User: The target is the NlpE N-terminal domain-containing protein from Myroides guanonis.

Target sequence: MKYLILFSLITLSIACSQKDLIIQNIEKNIGSKISKEVKKVYIINENSIACIKCFNAFISYVQDKELDKDELLIVNNTGNSVDIDSFKTKKNTYIMHDYDFISEPHLGVMYIKNSKTDSILNITPENIMDFITSNSR

Starting nanobody, numbered sequentially: EVQLQESGGGLVQAGGSLRLSCAASGSISSPYLRGWYRQAPGKQREVVAVINSYDTANYVDSVKGRFTISRDNAKNTVYLQMNSLKPEDTAVYYCNVWNFGDDYYEEWGKGTLVTVSS

The predicted pose of the binder on its target:
Amino acid sequence: MKYLILFSLITLSIACSQKDLIIQNIEKNIGSKISKEVKKVYIINENSIACIKCFNAFISYVQDKELDKDELLIVNNTGNSVDIDSFKTKKNTYIMHDYDFISEPHLGVMYIKNSKTDSILNITPENIMDFITSNSR
Amino acid sequence: EVQLQESGGGLVQAGGSLRLSCAASGSISSPYLRGWYRQAPGKQREVVAVINSYDTANYVDSVKGRFTISRDNAKNTVYLQMNSLKPEDTAVYYCNVWNFGDDYYEEWGKGTLVTVSS
């Protein structure tokens, strides 16, 4: 009897403690819990620019956008390439300089479903136009 | 249909300055990206500088601190101020617009030659 109750409590604790490693890493870097309503995390990393055209096009999309309450923006900025003044007044936005990446996109969108990472879109020269056209409507 | 025309190219001594202009013939709706690219003989065209409809600018490392991109909305024109020019800056410079506002298109200018003598 006592061991059956203890076994049930252990299994319940294990199930309750399971967390998404990427979401935990975001929360660690931004110093805050992500709202359960968040469905999209936009990430801009100035320290890892592989395509200047892609970088600026994606930034233009994010700058033009009013973020919904279910959207979050992270800007990892060195202060040398991106004018962050337009981001400082955006709600749901975190601007930092020392973001420690594990699997997050350096330029792109992380999609969250049921408090877990659903998919990750890395912006590339090949997909940036399709991304913008699909998401501007 | 937008047409682009570059001007301001020419021959200049190393350490000198040039200002390139790129006028557009039609309205360019926000958001957009405008920029300058260059192609040296025997090389692929490379990005030099880009600026978006919110005045966010980025530069290739080799021109940072020497080149400045800017825009004048009233004249529908983008500029490239090129200072401290080096022989390796010798190229044909092309302006570009990438529009993703009301229409989705990319257009190029015909190019302007910049020659930097040592």
């Amino acid at each position: 009897m006592k061991y059956l109750i203890l076994f049930s409590l252990i299994t319940l604790s294990i199930a309750c403690s399971q967390k998404d490693l990427i979401i935990q890493n975001i929360e660690k870097n931004i110093g805050s819990k992500i709202s359960k309503e968040v469905k999209k995390v936009y990430i801009i990393n100035e320290n890892s620019i592989a395509c200047i055209k892609c970088f600026n096009a994606f930034i233009s999309y994010v700058q033009d956008k009013e973020l919904d309450k279910d959207e979050l923006l992270i800007v990892n900025n060195t202060g040398n390439s991106v004018d962050i003044d337009s981001f400082k007044t955006k709600k749901n936005t975190y601007i930092m300089h020392d973001y420690d990446f594990i699997s997050e996109p350096h330029l792109g969108v992380m999609y969250i479903k049921n408090s877990k990472t659903d998919s990750i879109l890395n912006i590339t020269p090949e997909n940036i136009m399709d991304f913008i056209t699909s998401n501007s409507r | 249909e937008v047409q682009l025309q570059e001007s301001g190219g020419g021959l200049v001594q190393a350490g000198g300055s040039l200002r390139l202009s790129c006028a557009a013939s039609g309205s360019i709706s926000s958001p957009y990206l405008r920029g300058w690219y260059r192609q040296a003989p025997g090389k692929q065209r490379e990005v030099v500088a880009v600026i978006n409809s919110y005045d966010t600018a980025n530069y290739v490392d080799s021109v940072k601190g020497r080149f400045t991109i800017s825009r004048d909305n009233a004249k529908n024109t983008v500029y490239l101020q090129m200072n401290s020019l080096k022989p390796e800056d010798t190229a044909v410079y092309y302006c570009n617009v990438w529009n993703f506002g009301d229409d989705y298109y990319e257009e190029w200018g015909k190019g302007t030659l910049v020659t930097v003598s040592s």

Expert: None of these binders has been made or tested, so all structures and binding effects are predictions.

User: The first candidate is Tyr54His+Asn96Tyr, in the binder's CDR2 and CDR3. The starting design has no reliable pose to assign contacts from. Is this harmful or helpful?

Expert: Harmful, the predictions suggest. The placement stays uncertain, so contacts offer no explanation, and the starting design remains the parent.

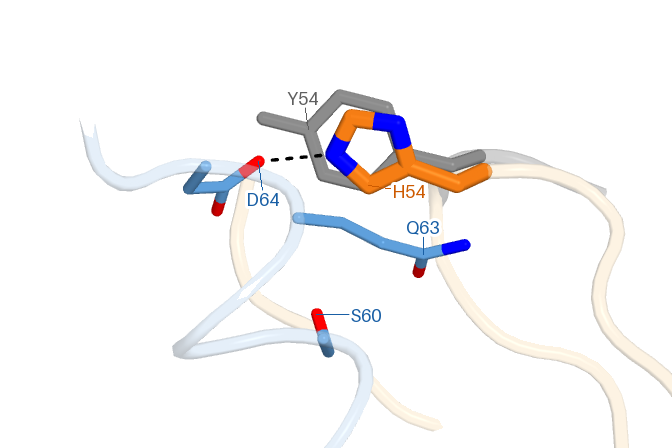
Tyr54His with target Ser60, Gln63 and Asp64; close-ups show old side chains gray, new ones orange and target residues blue. Throughout, dashed lines are the polar contacts of just the one model drawn; the discussion ignores those that don't recur across predictions.

User: Does Leu33Ile+Tyr104Glu, in CDR1 and CDR3, leave predicted affinity intact?

Expert: No, it drops. One mutation moves a branch point and the other swaps a ring for a charge, but without a settled pose I cannot single out either.

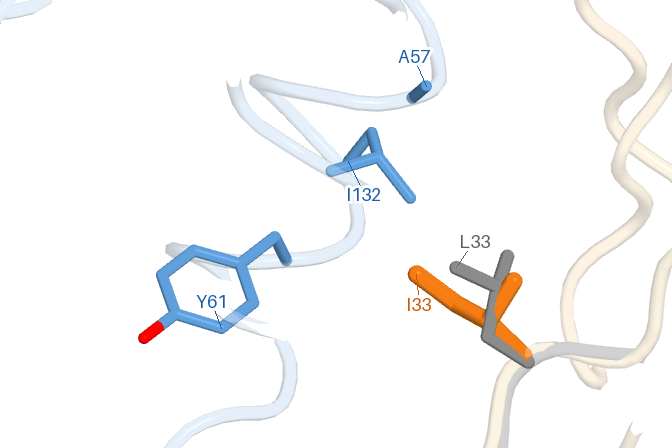
Leu33Ile with target Ala57, Tyr61 and Ile132.

User: What is your best estimate for Trp98Tyr in CDR3: stronger, weaker or unchanged binding?

Expert: Weaker, by this estimate. The smaller ring may offer less surface to bury, though no dependable pose shows where.

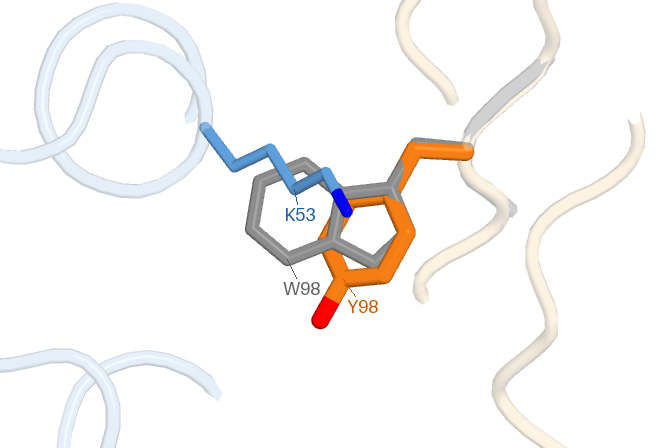
Trp98Tyr with target Lys53.

User: Is Leu33Gly+Phe100Ile, in CDR1 and CDR3, harmful or helpful?

Expert: Harmful, as modelled. Both remove hydrophobic surface, which might matter, but the complex remains ill defined.

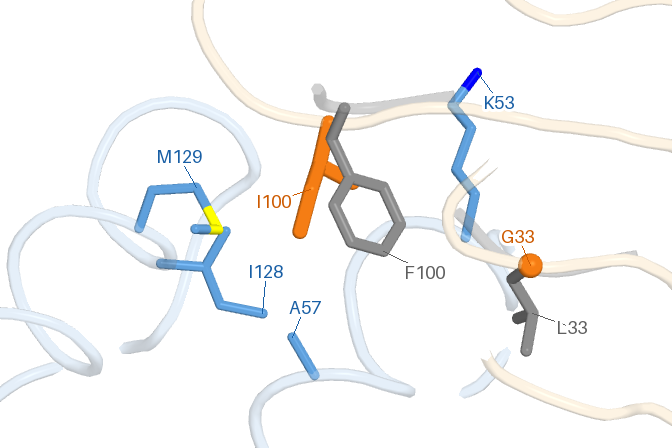
Leu33Gly+Phe100Ile with target Lys53, Ala57, Ile128 and Met129.

User: Does affinity hold with Phe100Tyr alone?

Expert: No, predicted affinity falls. The only addition is a hydroxyl, and there are no trustworthy contacts to explain its cost.

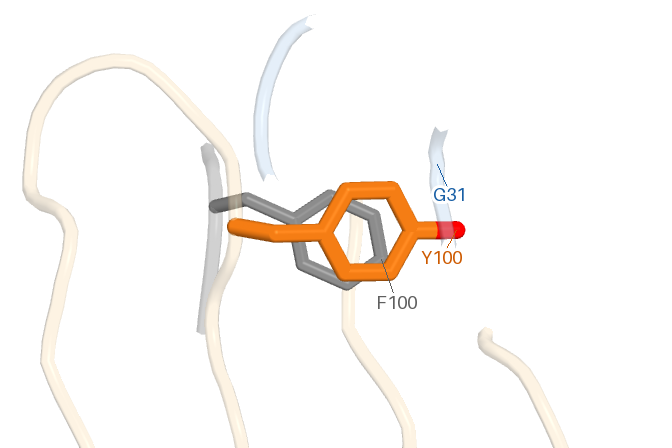
Phe100Tyr with target Gly31.

User: Would you estimate that Tyr104Phe, in CDR3, strengthens, weakens or preserves binding?

Expert: Strengthens it, by this estimate, and a credible pose emerges. Phe104 rests against target Met129, Ile132 and Thr133. This largely nonpolar patch probably suits a bare ring, since burying a hydroxyl costs it its hydrogen bonds to water. This candidate becomes the parent.

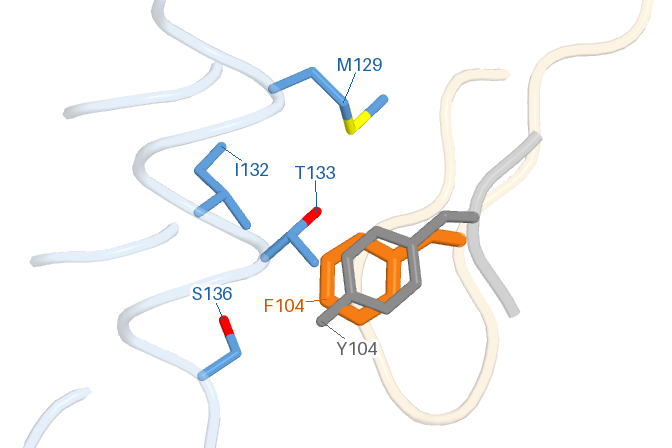
Tyr104Phe with target Met129, Ile132, Thr133 and Ser136.

User: Binder Asn58, in CDR2, contacts target Phe55, Asn56 and Ser81, hydrogen bonding to Asn56. Binder Phe100 lies against target Ala57 and Ile132. Does Asn58Ala+Phe100Tyr help or harm?

Expert: It is predicted to do great harm, and the pose becomes unreliable. Alanine's side chain cannot hydrogen bond, and tyrosine brings a hydroxyl to a nonpolar spot. Either could be responsible.

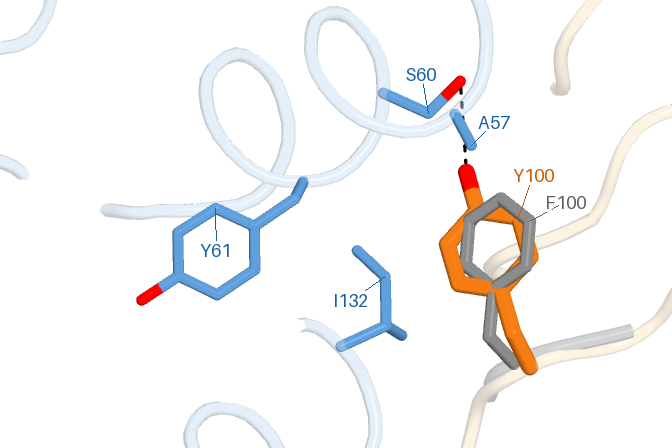
Phe100Tyr with target Ala57, Ser60, Tyr61 and Ile132.

User: Binder Tyr54 leans on target Gln63 and Asp64, hydrogen bonding to the latter, while Phe104 covers the patch around target Met129. Does Tyr54Leu+Phe104Leu leave affinity intact?

Expert: No, computed affinity drops sharply, with no clear placement left. Two rings and a hydrogen bond donor go at once, so their shares cannot be separated.

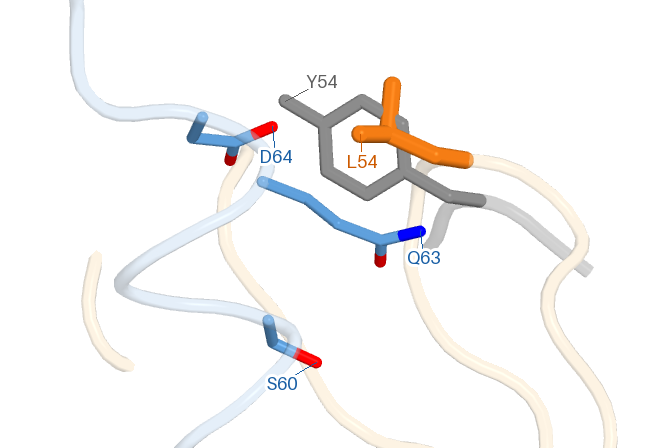
Tyr54Leu with target Ser60, Gln63 and Asp64.

User: Binder Tyr59, in CDR2, only grazes target Ile52, and Phe100 meets target Ala57 and Ile132. What is your estimate for Tyr59Pro+Phe100Tyr?

Expert: Much weaker predicted binding, and an uncertain pose. Proline may distort the binder's strand, but Phe100Tyr was already unfavorable alone.

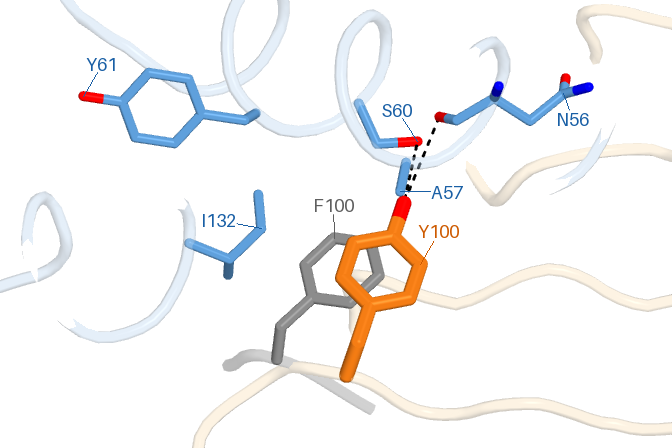
Phe100Tyr with target Asn56, Ala57, Ser60, Tyr61 and Ile132.

User: Binder Tyr32, in CDR1, brushes target Ser60, and Tyr54 engages target Gln63 and Asp64. Is Tyr32Phe+Tyr54Val harmful or helpful?

Expert: Very harmful, according to the predictions, which no longer place the binder reliably. I suspect the loss of Tyr54's ring and hydrogen bond, though this pair cannot establish that.

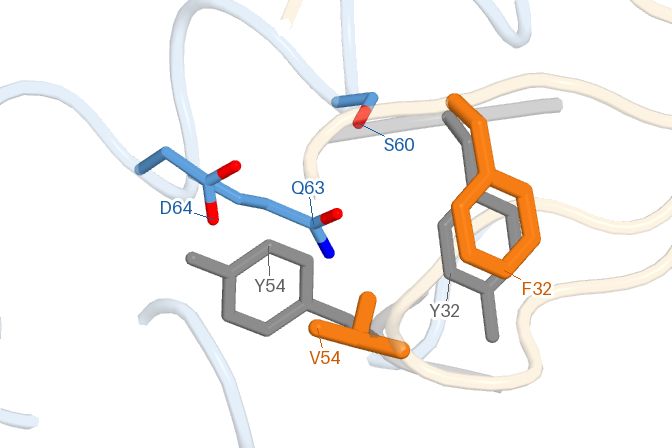
Tyr32Phe+Tyr54Val with target Ser60, Gln63 and Asp64.

User: Binder Pro31, in CDR1, sits against target Asp64, as Tyr54 does. Does affinity survive Pro31Val+Tyr54Thr?

Expert: No, modelled affinity falls steeply and the pose is in doubt. Threonine has a hydroxyl but may be too short to reach the aspartate. Replacing the proline could also contribute.

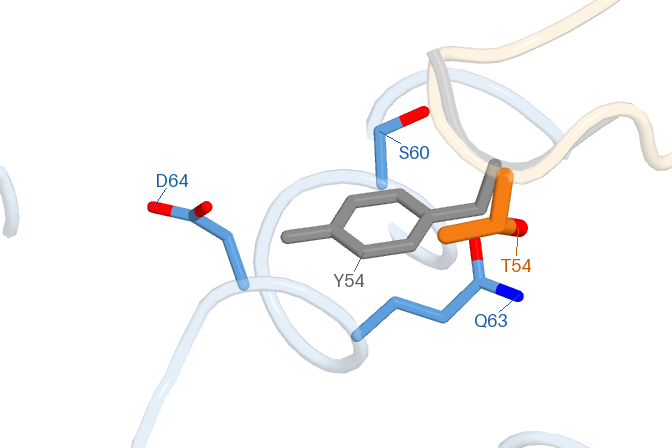
Tyr54Thr with target Ser60, Gln63 and Asp64.

User: How do you expect Pro31Glu alone, at that same contact with target Asp64, to affect binding?

Expert: I expect it to weaken binding greatly. No firm pose remains, but repulsion between the new carboxylate and the aspartate is a plausible cause.

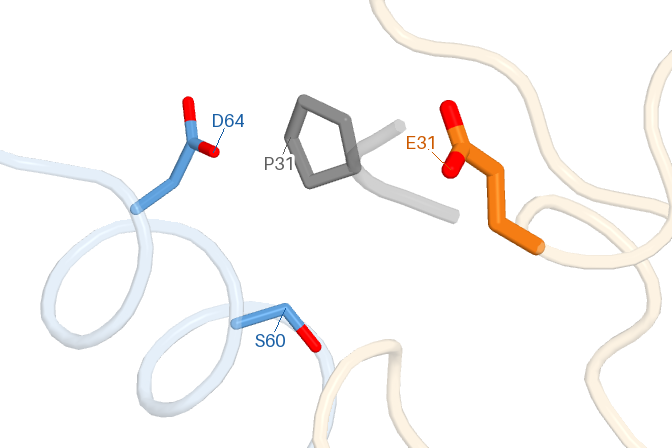
Pro31Glu with target Ser60 and Asp64.

User: Binder Leu33 touches target Lys53 and Asn56, while Pro31 meets target Asp64. Is Pro31Arg+Leu33Trp harmful or helpful?

Expert: Severely harmful, as predicted, with no convincing pose. Arginine could in principle pair with the aspartate, so crowding by tryptophan is my guess, although neither mutation is isolated.

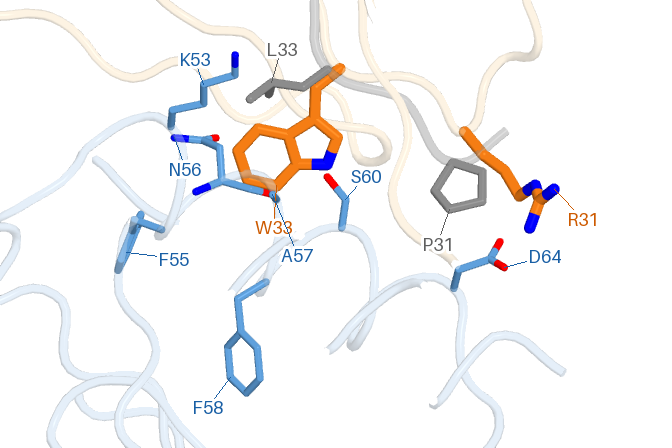
Pro31Arg+Leu33Trp with target Lys53, Asn56, Ala57, Ser60 and Asp64.

User: Binder Val50, in CDR2, rests on target Asn56, and Tyr54 bonds to target Asp64. Does Val50Tyr+Tyr54Thr keep affinity intact?

Expert: No, predicted affinity plunges and the placement is unresolved. A ring at 50 may not fit, but every candidate that replaces Tyr54 has also fared worse.

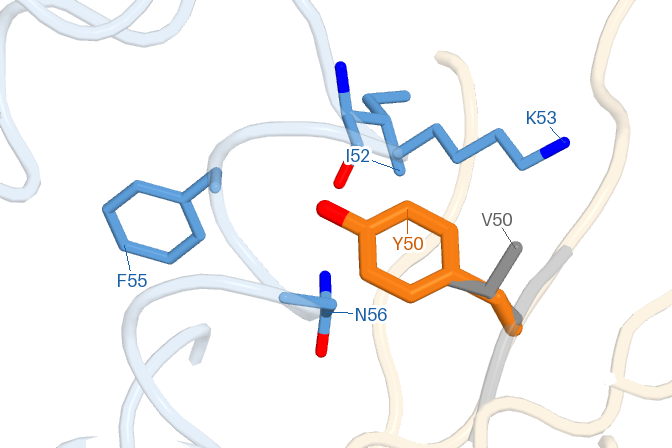
Val50Tyr with target Ile52, Lys53, Phe55 and Asn56.

User: Phe100Val changes the binder residue touching target Ala57 and Ile132. Do you estimate stronger, weaker or preserved binding?

Expert: Far weaker, by this estimate, without a dependable pose. Valine is nonpolar but probably too short to span those residues. Together with the tyrosine result, this suggests the site prefers a large side chain with no polar tip.

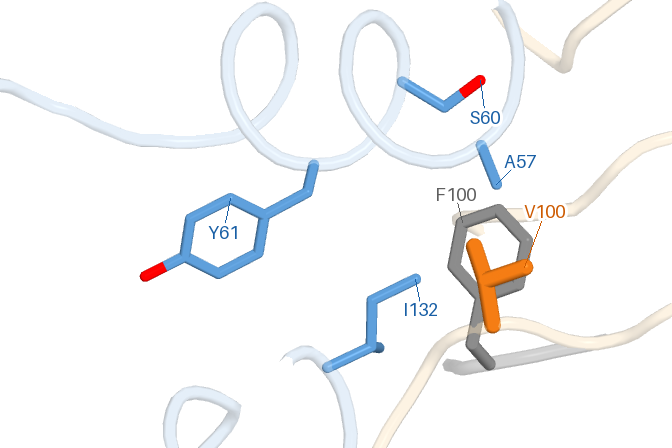
Phe100Val with target Ala57, Ser60, Tyr61 and Ile132.

User: Leu33Val shortens the binder side chain that meets target Lys53 and Asn56. Is it harmful or helpful?

Expert: Very helpful, the predictions suggest, and this is the new parent. Val33 keeps target Asn56, leaves Lys53 and gains Ala57. Binder Asn96 now hydrogen bonds to target Lys53, and the backbone of binder Thr56 to target Asn56. Binder Asn52 also settles against target Asn56, while losing its hydrogen bond to Ser60.

A compact side chain probably lets the surfaces seat more closely. Isoleucine and tryptophan may be too big and glycine too small, though each came with another mutation.

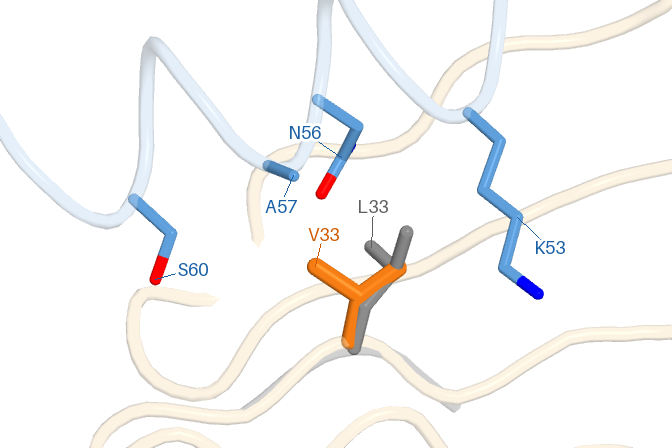
Leu33Val with target Lys53, Asn56, Ala57 and Ser60.

User: In CDR1, binder Ser30 just skims target Asp64, and Pro31 presses against it. Does Ser30Arg+Pro31Leu leave affinity intact?

Expert: Predicted affinity actually increases, so both mutations are carried forward. Arg30 forms a salt bridge with target Asp64, and Leu31 covers target Ser60 as well as Asp64. Binder Asn58 gains a hydrogen bond to the backbone of target Ser81. Charge pairing and broader packing could both help, and I cannot divide the credit.

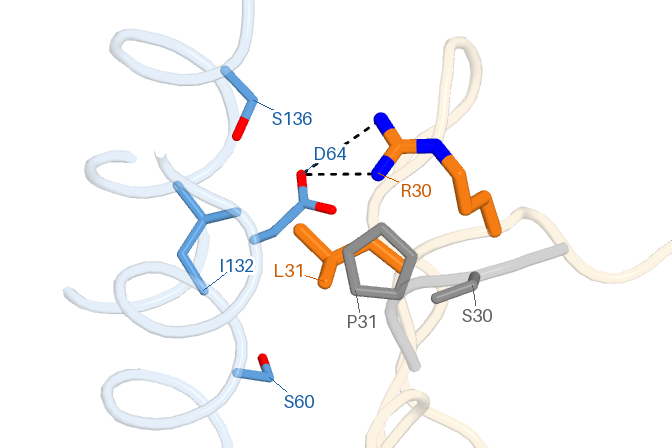
Ser30Arg+Pro31Leu with target Ser60, Asp64, Ile132 and Ser136.

User: In this parent, binder Trp98 lies against target Lys53, Ala57, Ile128 and Met129. What is your estimate for Trp98Tyr here?

Expert: Predicted binding weakens greatly, and the pose is no longer reliable. Tryptophan's double ring probably fills this mostly nonpolar surface better than a single ring with a hydroxyl, which also fits the result in the starting design.

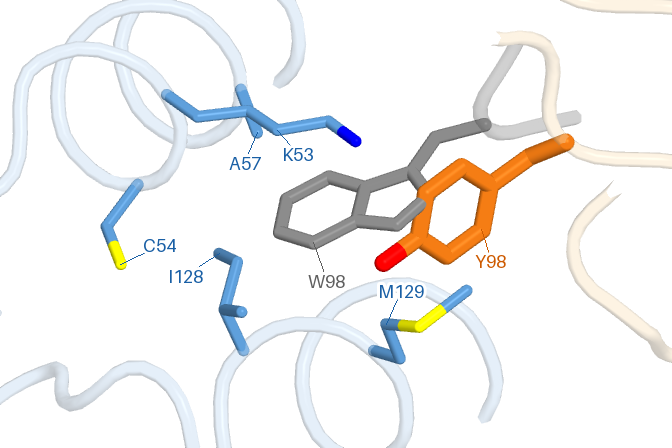
Trp98Tyr with target Lys53, Cys54, Ala57, Ile128 and Met129.

User: Which design is best overall?

Expert: The one carrying Ser30Arg+Leu33Val+Pro31Leu+Tyr104Phe, which is predicted to bind far better than the start and has a well-defined modelled interface.

Its sequence is: EVQLQESGGGLVQAGGSLRLSCAASGSISRLYVRGWYRQAPGKQREVVAVINSYDTANYVDSVKGRFTISRDNAKNTVYLQMNSLKPEDTAVYYCNVWNFGDDFYEEWGKGTLVTVSS

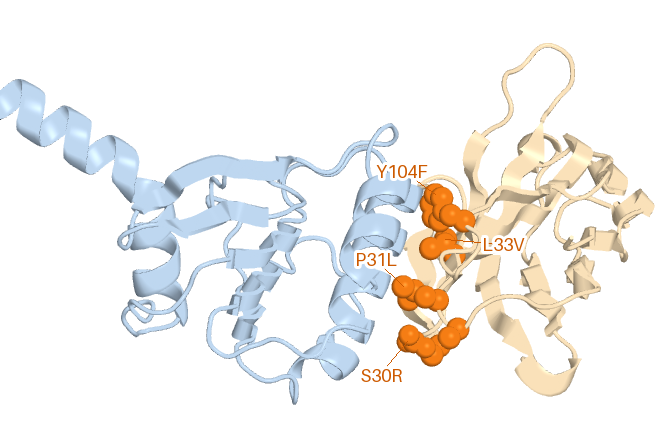
The final complex, with the target pale blue, the binder pale orange and side chains that differ from the start as orange spheres.

User: What does this target want from a binder?

Expert: The predictions favor aromatic rings without hydroxyls in CDR3, covering target Ala57, Ile128, Met129 and Ile132: tryptophan at binder position 98 and phenylalanine at 100 and 104. They also favor a compact valine at 33, against target Asn56 and Ala57.

Polar partners surround this core. Target Lys53 takes hydrogen bonds from binder Tyr37 and Asn96 and a salt bridge with Glu106, while target Asn56 bonds with binder Asn52, Thr56 and Asn58. Target Asp64 is met by binder Arg30's positive charge, Leu31's packing and Tyr54's hydrogen bond. These roles rest on modelled contacts, as none was probed by a single mutation.

The predictions argue against tyrosine at binder positions 98, 100 or 104, a short side chain at 100 and an acid at 31. Less certainly, since the evidence comes from paired mutations, they also disfavor bulk at 33 or 50 and replacing Tyr54 or Asn58.